# Fitting a nanobody to a mixed polar and nonpolar site on ZDP

An acidic side chain beside a nonpolar patch poses a chemical problem for a binder. Covering the patch is favorable, but covering the carboxylate strips away its water, which polar partners must then replace. Such a site occurs on the target considered here, the polynucleotide 3'-phosphatase ZDP of Hibiscus syriacus.

Target sequence, possibly a single domain of the protein: MSTKIVAEYAKSGRSSCKKCGNAITAQALRLGLVSRDARGFDMTKWHHLDCFAGKIDSVDGIKGFDTLKGVDQEALKNLADGSIKSTKQMRQN

Starting nanobody (VHH) sequence: DVQLQASGGGSVQAGGSLRLSCVASQNIFDFVATGWYRQVPGSQRERVALIIRNFKLQAGSVEGRFTISRDNAKNSIYLQMNNLKPEDSAVYYCRATDDNIYWGQGTQVTVSS

The two are predicted to dock like this:
């Protein structure tokens, strides 16, 4: 029942980002939240990398992480770090 | 409310350089990600460069020619654009993201052959 995160390069340009509504172009890195809908089927809500802020606290358990280019792995690690650390904590430091 | 103000656009000949600036109304460290996007008429906005924390990422089409930077004392991000080509002509927008997405006003960049 837990939400899972998947990462992959988009197979086509037909998906849309659930955060901003714009298309995710083919071969772009996309991050999916996999959840179960009311009918019991899995559904994936895709997002651009830069639209996934606040939805990730660790790269551990991201399905497909190991298949990504190194630069994209680093971007995700930094996104997780930024999402864990409160901006209020950084300001007050 | 968060406000972002982009500036520095203009007209240059191919091979030229421009520096775009974007000033935020609050501490730039308040955002998980900040970056630059561009848009030509009829297309959606395209990510050009992004800073996530201290990690910089650029679009493949501009790699090596554009450099994103941040100046925390001035609450600003910048885009240094070198060796400009006609296909770089677009309206450029800065963007900041926490849980929400904030856009600056666009600044026009026009590169003539």
């Amino acid at each position: 029942m837990s939400t899972k995160i998947v990462a992959e390069y988009a197979k086509s340009g037909r998906s849309s980002c659930k955060k901003c509504g714009n298309a995710i172009t083919a071969q772009a890195l996309r991050l999916g939240l996999v959840s179960r809908d009311a009918r019991g089927f899995d559904m994936t809500k895709w997002h651009h990398l830069d639209c996934f802020a606040g939805k990730i606290d660790s790269v551990d358990g991201i399905k497909g992480f190991d298949t990504l280019k190194g630069v994209d792995q680093e971007a995700l690690k930094n996104l997780a770090d930024g999402s864990i650390k409160s901006t209020k904590q950084m300001r007050q430091n | 409310d968060v406000q972002l103000q982009a500036s520095g656009g203009g007209s240059v000949q191919a091979g030229g350089s421009l520096r775009l600036s974007c000033v935020a109304s609050q501490n730039i460290f308040d955002f998980v990600a900040t970056g630059w996007y561009r848009q030509v008429p009829g297309s959606q906005r395209e990510r050009v460069a992004l800073i996530i924390r201290n990690f910089k990422l650029q679009a493949g089409s501009v790699e090596g020619r554009f450099t994103i930077s941040r100046d925390n004392a001035k609450n600003s991000i910048y885009l240094q654009m070198n060796n400009l080509k006609p296909e770089d002509s677009a309206v450029y927008y800065c963007r900041a993201t926490d849980d929400n997405i904030y856009w600056g006003q666009g600044t026009q960049v026009t590169v003539s052959s």

Every structure and binding outcome below comes from prediction, and none from measurement. Residues are numbered sequentially along each chain.

In the starting model, target D50 forms salt bridges with binder R47 and R95, accepts a hydrogen bond from binder Y37 and lies against binder L50. From CDR2, I52, R53 and F55 cover a helical stretch of the target between V71 and G82. From CDR3, D99 and I101 meet target K19 in a loop. Each variant is built on and compared with the template, meaning the best design so far.

## N54→K and T97→L

The variant carrying N54→K in CDR2 and T97→L in CDR3 ranks better than the starting design. Threonine only grazes target D50 and A53, whereas the longer, nonpolar leucine rests against target C51 and A53. Position 54 remains at the fringe of target N78. Elsewhere, binder R47 closes in on target D50, while binder V32 and I52 lose their packing against target A53 and A75, respectively. Leucine's fit is a plausible cause, but the substitutions are not tested separately. Both enter the template.

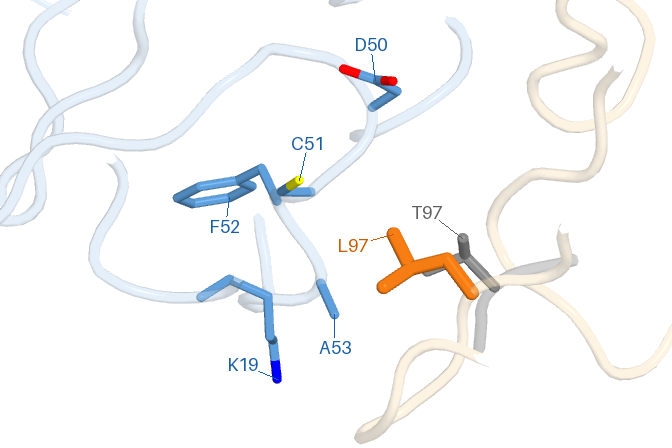
T97→L beside target K19 and D50 to A53, with the old side chain in gray, the new one in orange and target residues in blue. Each close-up shows one of several predicted models, with close polar atoms joined by dashes; the text goes by what most predictions agree on, which may be fewer bonds.

## R95→N

R95→N in CDR3 is predicted to weaken binding greatly. Arginine forms a salt bridge with target D50 and a hydrogen bond to its backbone. Asparagine is neutral and probably too short to take over this role, and the variant has no reliable docked position.

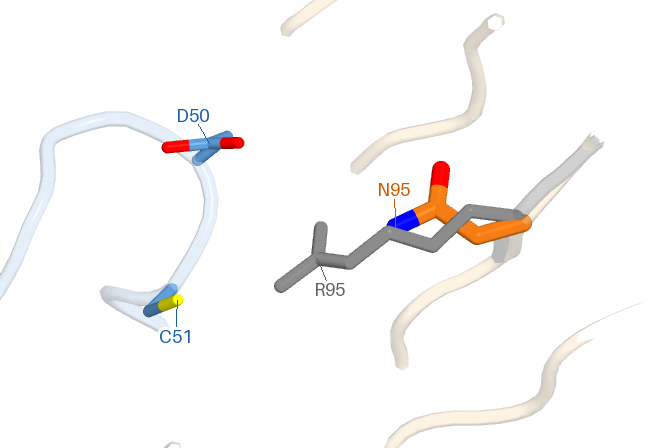
R95→N overlaid on the template's pose, near target D50 and C51.

## L97→I

With L97→I, the design ranks far lower. Isoleucine keeps the contact with target C51 but loses A53, and the binder shifts. Since these side chains are isomers, shape is the likely issue: branching next to the backbone may suit this surface poorly.

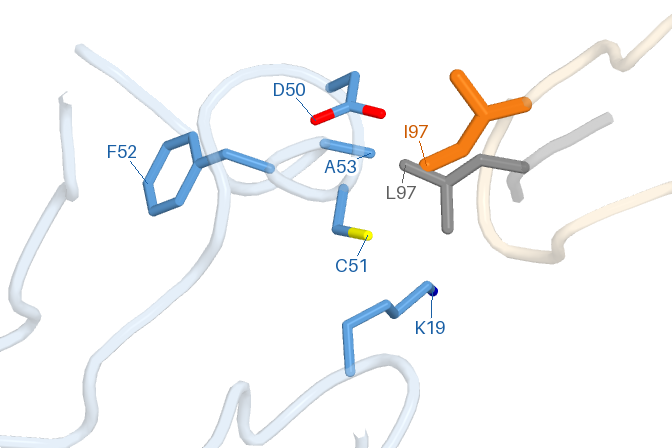
L97→I beside target K19 and D50 to A53.

## K54→R, R95→I and D98→E

Combining K54→R in CDR2 with R95→I and D98→E in CDR3 gives a variant that ranks far worse and cannot be placed with confidence. The substitutions at 54 and 98 conserve charge at positions that only brush target N78 and A53. Isoleucine at 95 cannot pair with target D50, making it the main suspect.

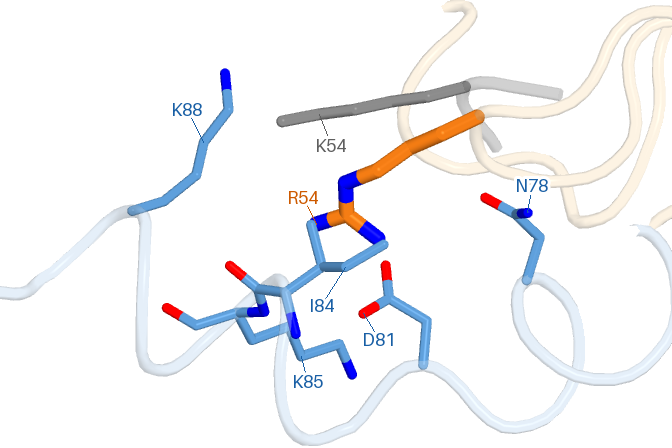
K54→R overlaid on the template's pose, near target N78, D81 and K85.

## D99→Q and I101→R

The CDR3 pair D99→Q and I101→R is expected to reduce affinity sharply. In the template, the D99 backbone hydrogen-bonds to target K19, and I101 lies against target K19 and C20. Removing a negative charge and adding a positive one beside this lysine may cause repulsion, although no dependable complex emerges to show it.

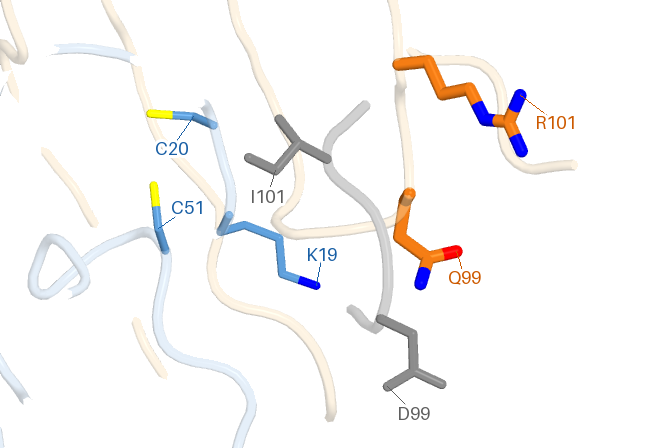
D99→Q and I101→R overlaid on the template's pose, near target K19, C20 and C51.

## V32→E and L57→Y

A variant with V32→E in CDR1 and L57→Y in CDR2 is predicted to bind far worse. Both original side chains skim nonpolar surfaces, V32 at target F52 and L79, and L57 at target L49 and V71. A carboxylate or a bulky ring could be costly there, but the variant's position is too uncertain to tell.

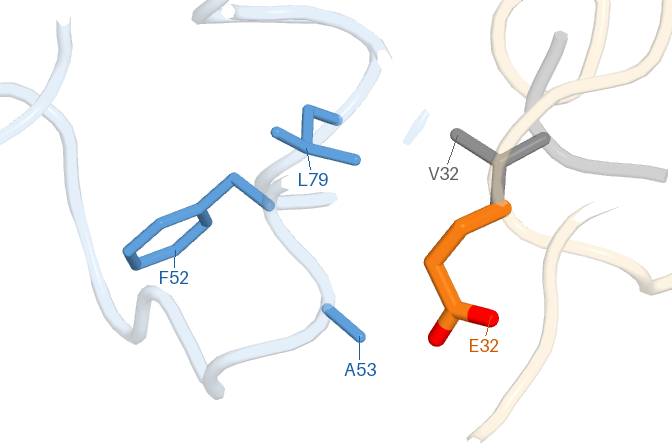
V32→E near target F52, A53 and L79.

## L97→Y

L97→Y ranks far lower than the template. Tyrosine retains leucine's contacts with target C51 and A53, hydrogen-bonds to their backbones, and also reaches target K19, D50 and F52. Binder Q44 gains a hydrogen bond to the target A23 backbone as well. These contacts do not explain the result, a reminder that a busier interface need not be more favorable.

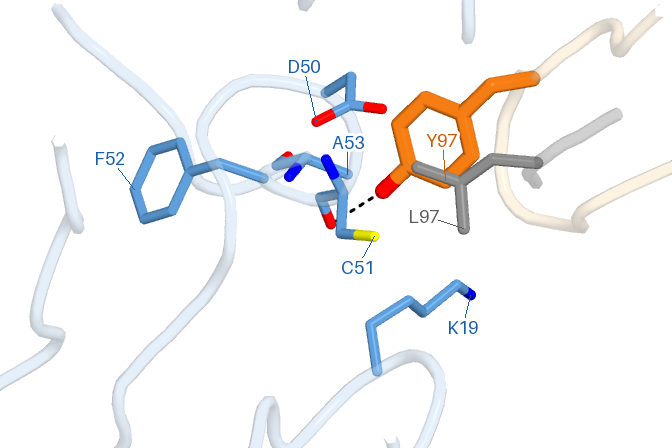
L97→Y among target K19, D50, C51, F52 and A53.

## I101→K

On its own, I101→K is predicted to weaken binding severely, and the docking becomes uncertain. Isoleucine supplies a nonpolar surface to target K19 and C20, where lysine may bring like charges together. The earlier variant with arginine at this position fits the same interpretation.

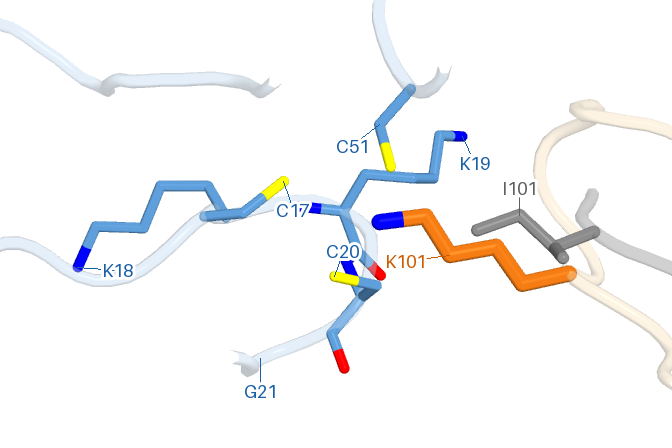
I101→K overlaid on the template's pose, beside target C17 to G21 and C51.

## V32→I, F55→V and D98→S

With V32→I, F55→V and D98→S, one in each CDR, the variant ranks far worse. Phenylalanine at 55 spans target V71, E74, A75 and N78, of which valine keeps only N78. Binder I32 gains contact with target A53, while position 98 stays marginal. The binder also shifts, and no single substitution can be held responsible.

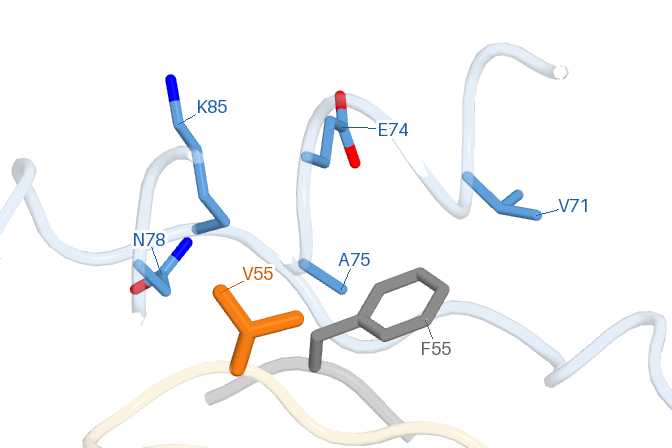
F55→V beside target V71, E74, A75 and N78.

## L50→F, L57→A and R95→L

Together, L50→F and L57→A in CDR2 and R95→L in CDR3 rank far worse, leaving the binder's placement in doubt. Phenylalanine adds bulk where binder L50 meets target D50, and alanine shortens a peripheral side chain. Leucine at 95 removes a salt bridge to target D50, a loss that could be sufficient by itself.

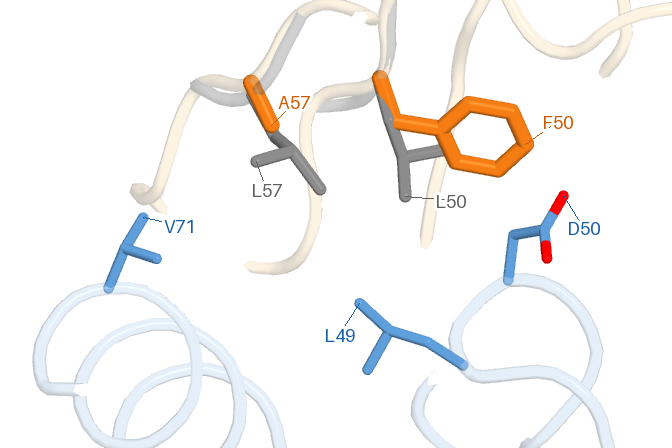
L50→F and L57→A overlaid on the template's pose, near target L49, D50 and V71.

## V32→F, L97→T and N100→R

The combination of V32→F, L97→T and N100→R is expected to reduce affinity greatly. It adds a ring near target F52 and L79, removes the leucine covering target C51 and A53, and introduces a positive charge near target K19. Any of these might matter, and the modelled complex is too unreliable to distinguish them.

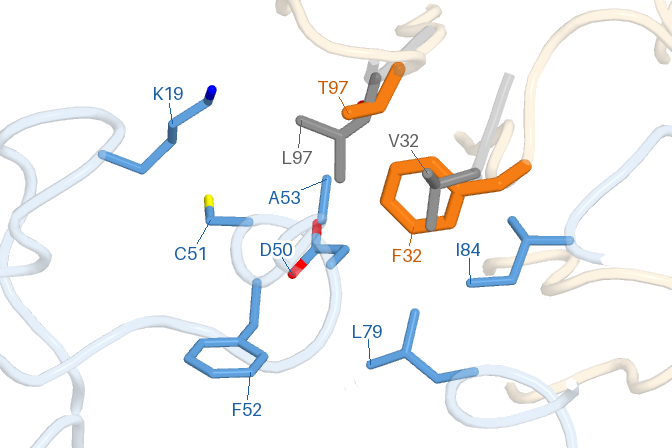
V32→F and L97→T near target C51, F52, A53 and L79.

## F55→K and L97→I

Pairing F55→K with L97→I yields a variant predicted to bind far worse, without a clear docking geometry. Lysine replaces the ring lying along target V71 to N78. Because L97→I alone already ranks far lower, this result says little about position 55.

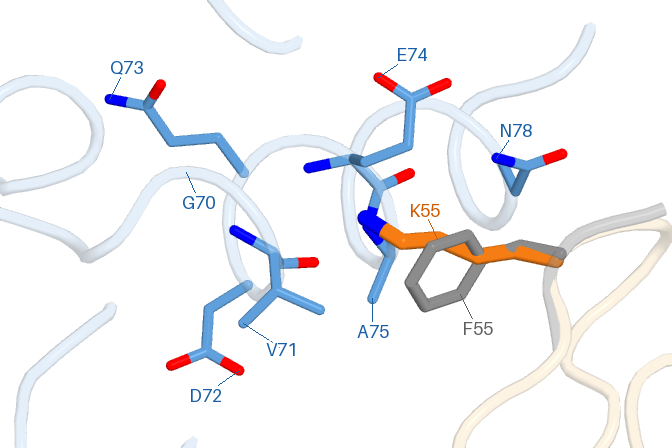
F55→K overlaid on the template's pose, near target V71, E74, A75 and N78.

## R53→N, L57→N and R95→S

The variant bearing R53→N, L57→N and R95→S ranks far lower, and its orientation is unresolved. In the template, R53 lies against target N78 and D81, while L57 contributes little contact. Serine at 95 cannot form the salt bridge to target D50, again a likely contributor.

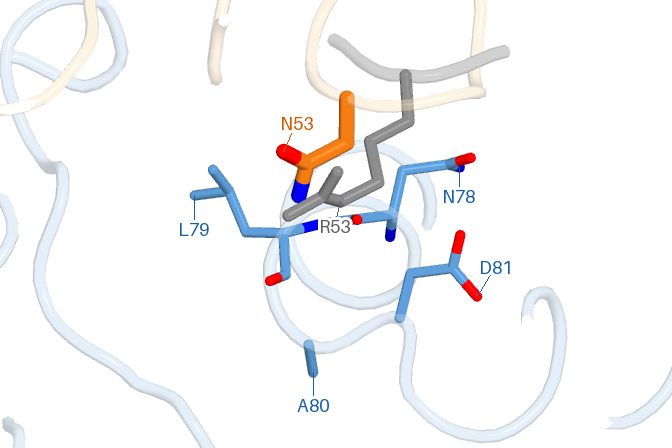
R53→N overlaid on the template's pose, near target N78 to D81.

## L50→W

L50→W is predicted to weaken binding markedly. Binder L50 sits directly against target D50, whose partners include binder Y37, R47 and R95. The large indole may crowd this network, though the variant is not docked reliably enough to confirm it.

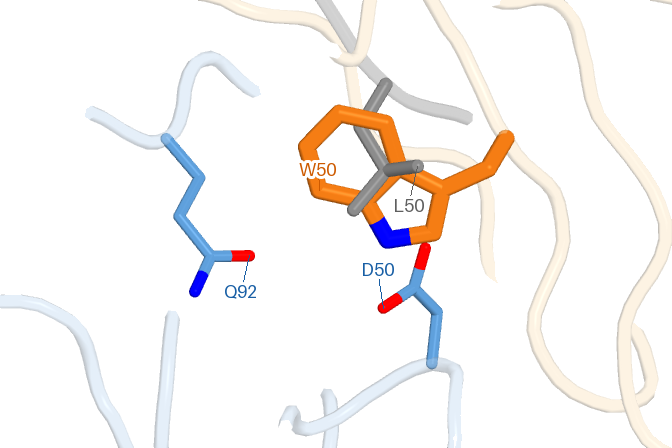
L50→W with target D50 and Q92.

## R53→W and L97→K

R53→W with L97→K ranks far worse, and the binder docks differently. Position 53 leaves target N78 and D81 for a largely nonpolar patch including target L29, L49, L76 and L79. Position 97 leaves target C51 and A53 for target V71 and a salt bridge with E74. These new partners apparently do not compensate for losing the original arrangement.

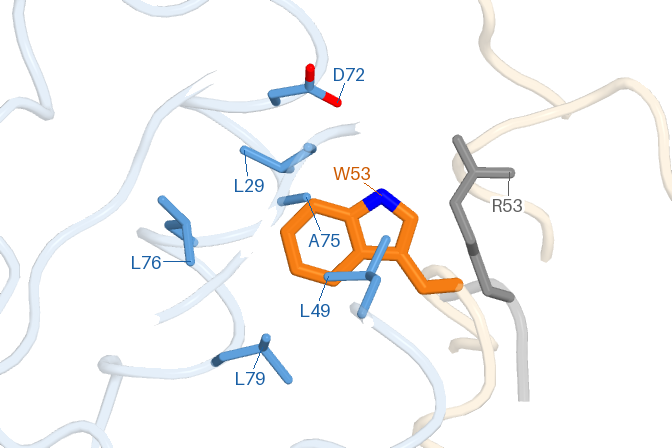
R53→W near target L29, L49, L76 and L79, with the template overlaid on the new pose.

## F55→A

F55→A is predicted to strengthen binding and joins the template. Alanine gives up target V71 and E74 but keeps A75 and N78. Meanwhile, the binder K54 backbone gains a hydrogen bond to target N78, and binder L50 reaches target L49. A methyl group may let CDR2 settle closer to the helix. The earlier valine and lysine came with other substitutions, so they do not test this idea.

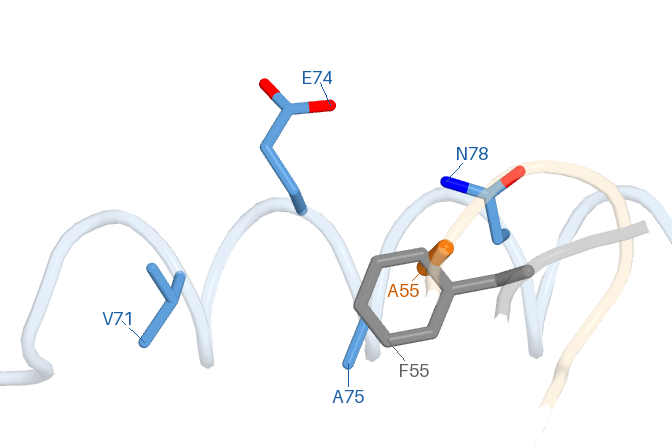
F55→A beside target V71, E74, A75 and N78.

## F31→R and L57→V

With F31→R in CDR1 and L57→V in CDR2, the variant ranks lower than the new template. Either side chain at 31 rests against target S86, position 57 remains peripheral, and binder A33 gains contact with target D50. These small differences offer no clear explanation.

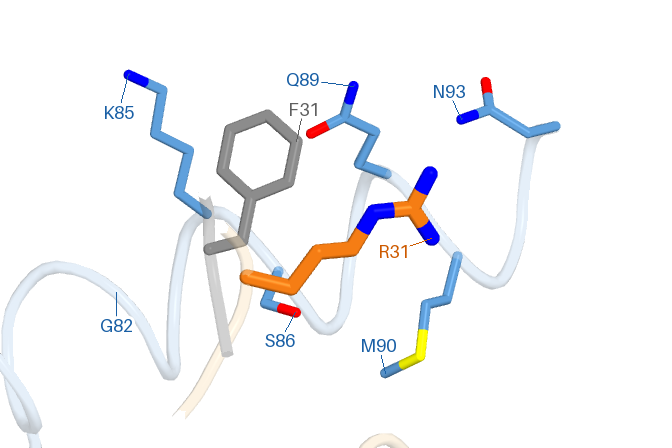
F31→R near target K85, S86, Q89 and M90.

## I52→V, R53→L and N100→E

The set I52→V, R53→L and N100→E ranks far worse, and no convincing complex results. Valine shortens a side chain that covers target L49, N78 and L79. Leucine removes the arginine that now forms a salt bridge with target D81, though also its like-charge approach to target K85. Position 100 only brushes target K19, so the CDR2 losses seem the likelier cause.

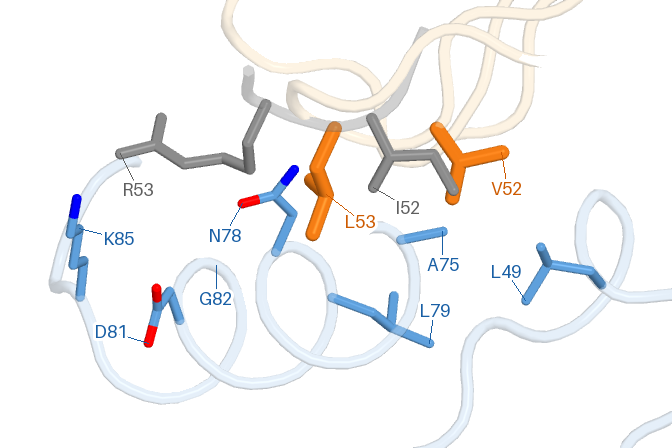
I52→V and R53→L near target L49, N78, L79, D81 and K85.

## V32→I, A33→N and D99→E

Together, V32→I, A33→N and D99→E are expected to enhance affinity, and all are retained. In CDR1, I32 meets target A53, where valine has no steady partner. N33 lies against target D50 and hydrogen-bonds to its backbone, whereas alanine only grazes it. Binder E99 keeps the backbone hydrogen bond to target K19 and also reaches target K88, while binder L97 loses target A53. Each substitution adds contact, but their contributions cannot be separated.

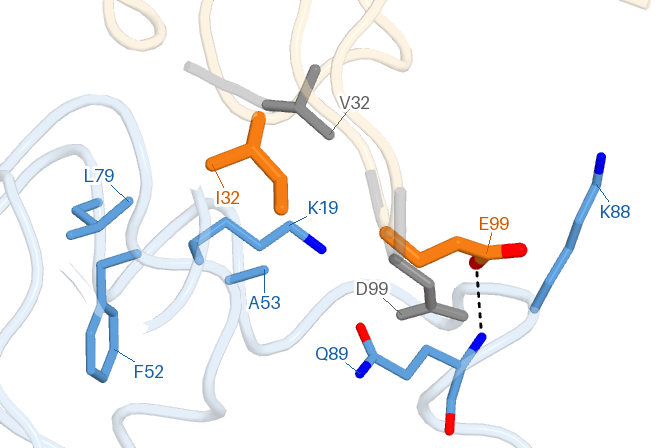
V32→I and D99→E near target K19, A53 and K88.

## What the site asks of a binder

The best design carries V32→I, A33→N, N54→K, F55→A, T97→L and D99→E. It ranks far better than the start, and its interface is predicted with confidence.

Final sequence: DVQLQASGGGSVQAGGSLRLSCVASQNIFDFINTGWYRQVPGSQRERVALIIRKAKLQAGSVEGRFTISRDNAKNSIYLQMNNLKPEDSAVYYCRALDENIYWGQGTQVTVSS

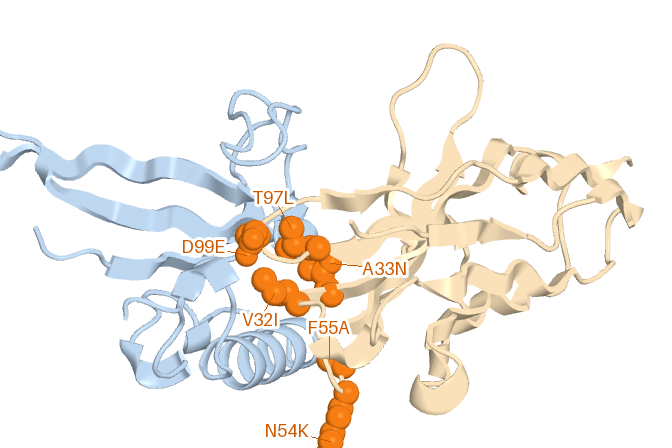
The final complex, with the target in pale blue, the binder in pale orange and side chains that differ from the start as orange spheres.

The predictions favor surrounding target D50 with polar partners: salt bridges from binder R47 and R95, and hydrogen bonds from Y37 and N33. Every variant lacking R95 ranks far worse. Beside this center they favor aliphatic side chains of particular shapes, with leucine at binder positions 50 and 97 and isoleucine at 101. Aromatic bulk at 50, isoleucine or tyrosine at 97, and positive charge at 101 are best avoided.

Along the helix bearing target N78, the favored design keeps binder I52 and R53, and alanine is preferred to phenylalanine at 55. Isoleucine at 32, asparagine at 33, lysine at 54 and glutamate at 99 are supported only in combination. Overall, the predictions favor a satisfied aspartate and a close fit over larger side chains.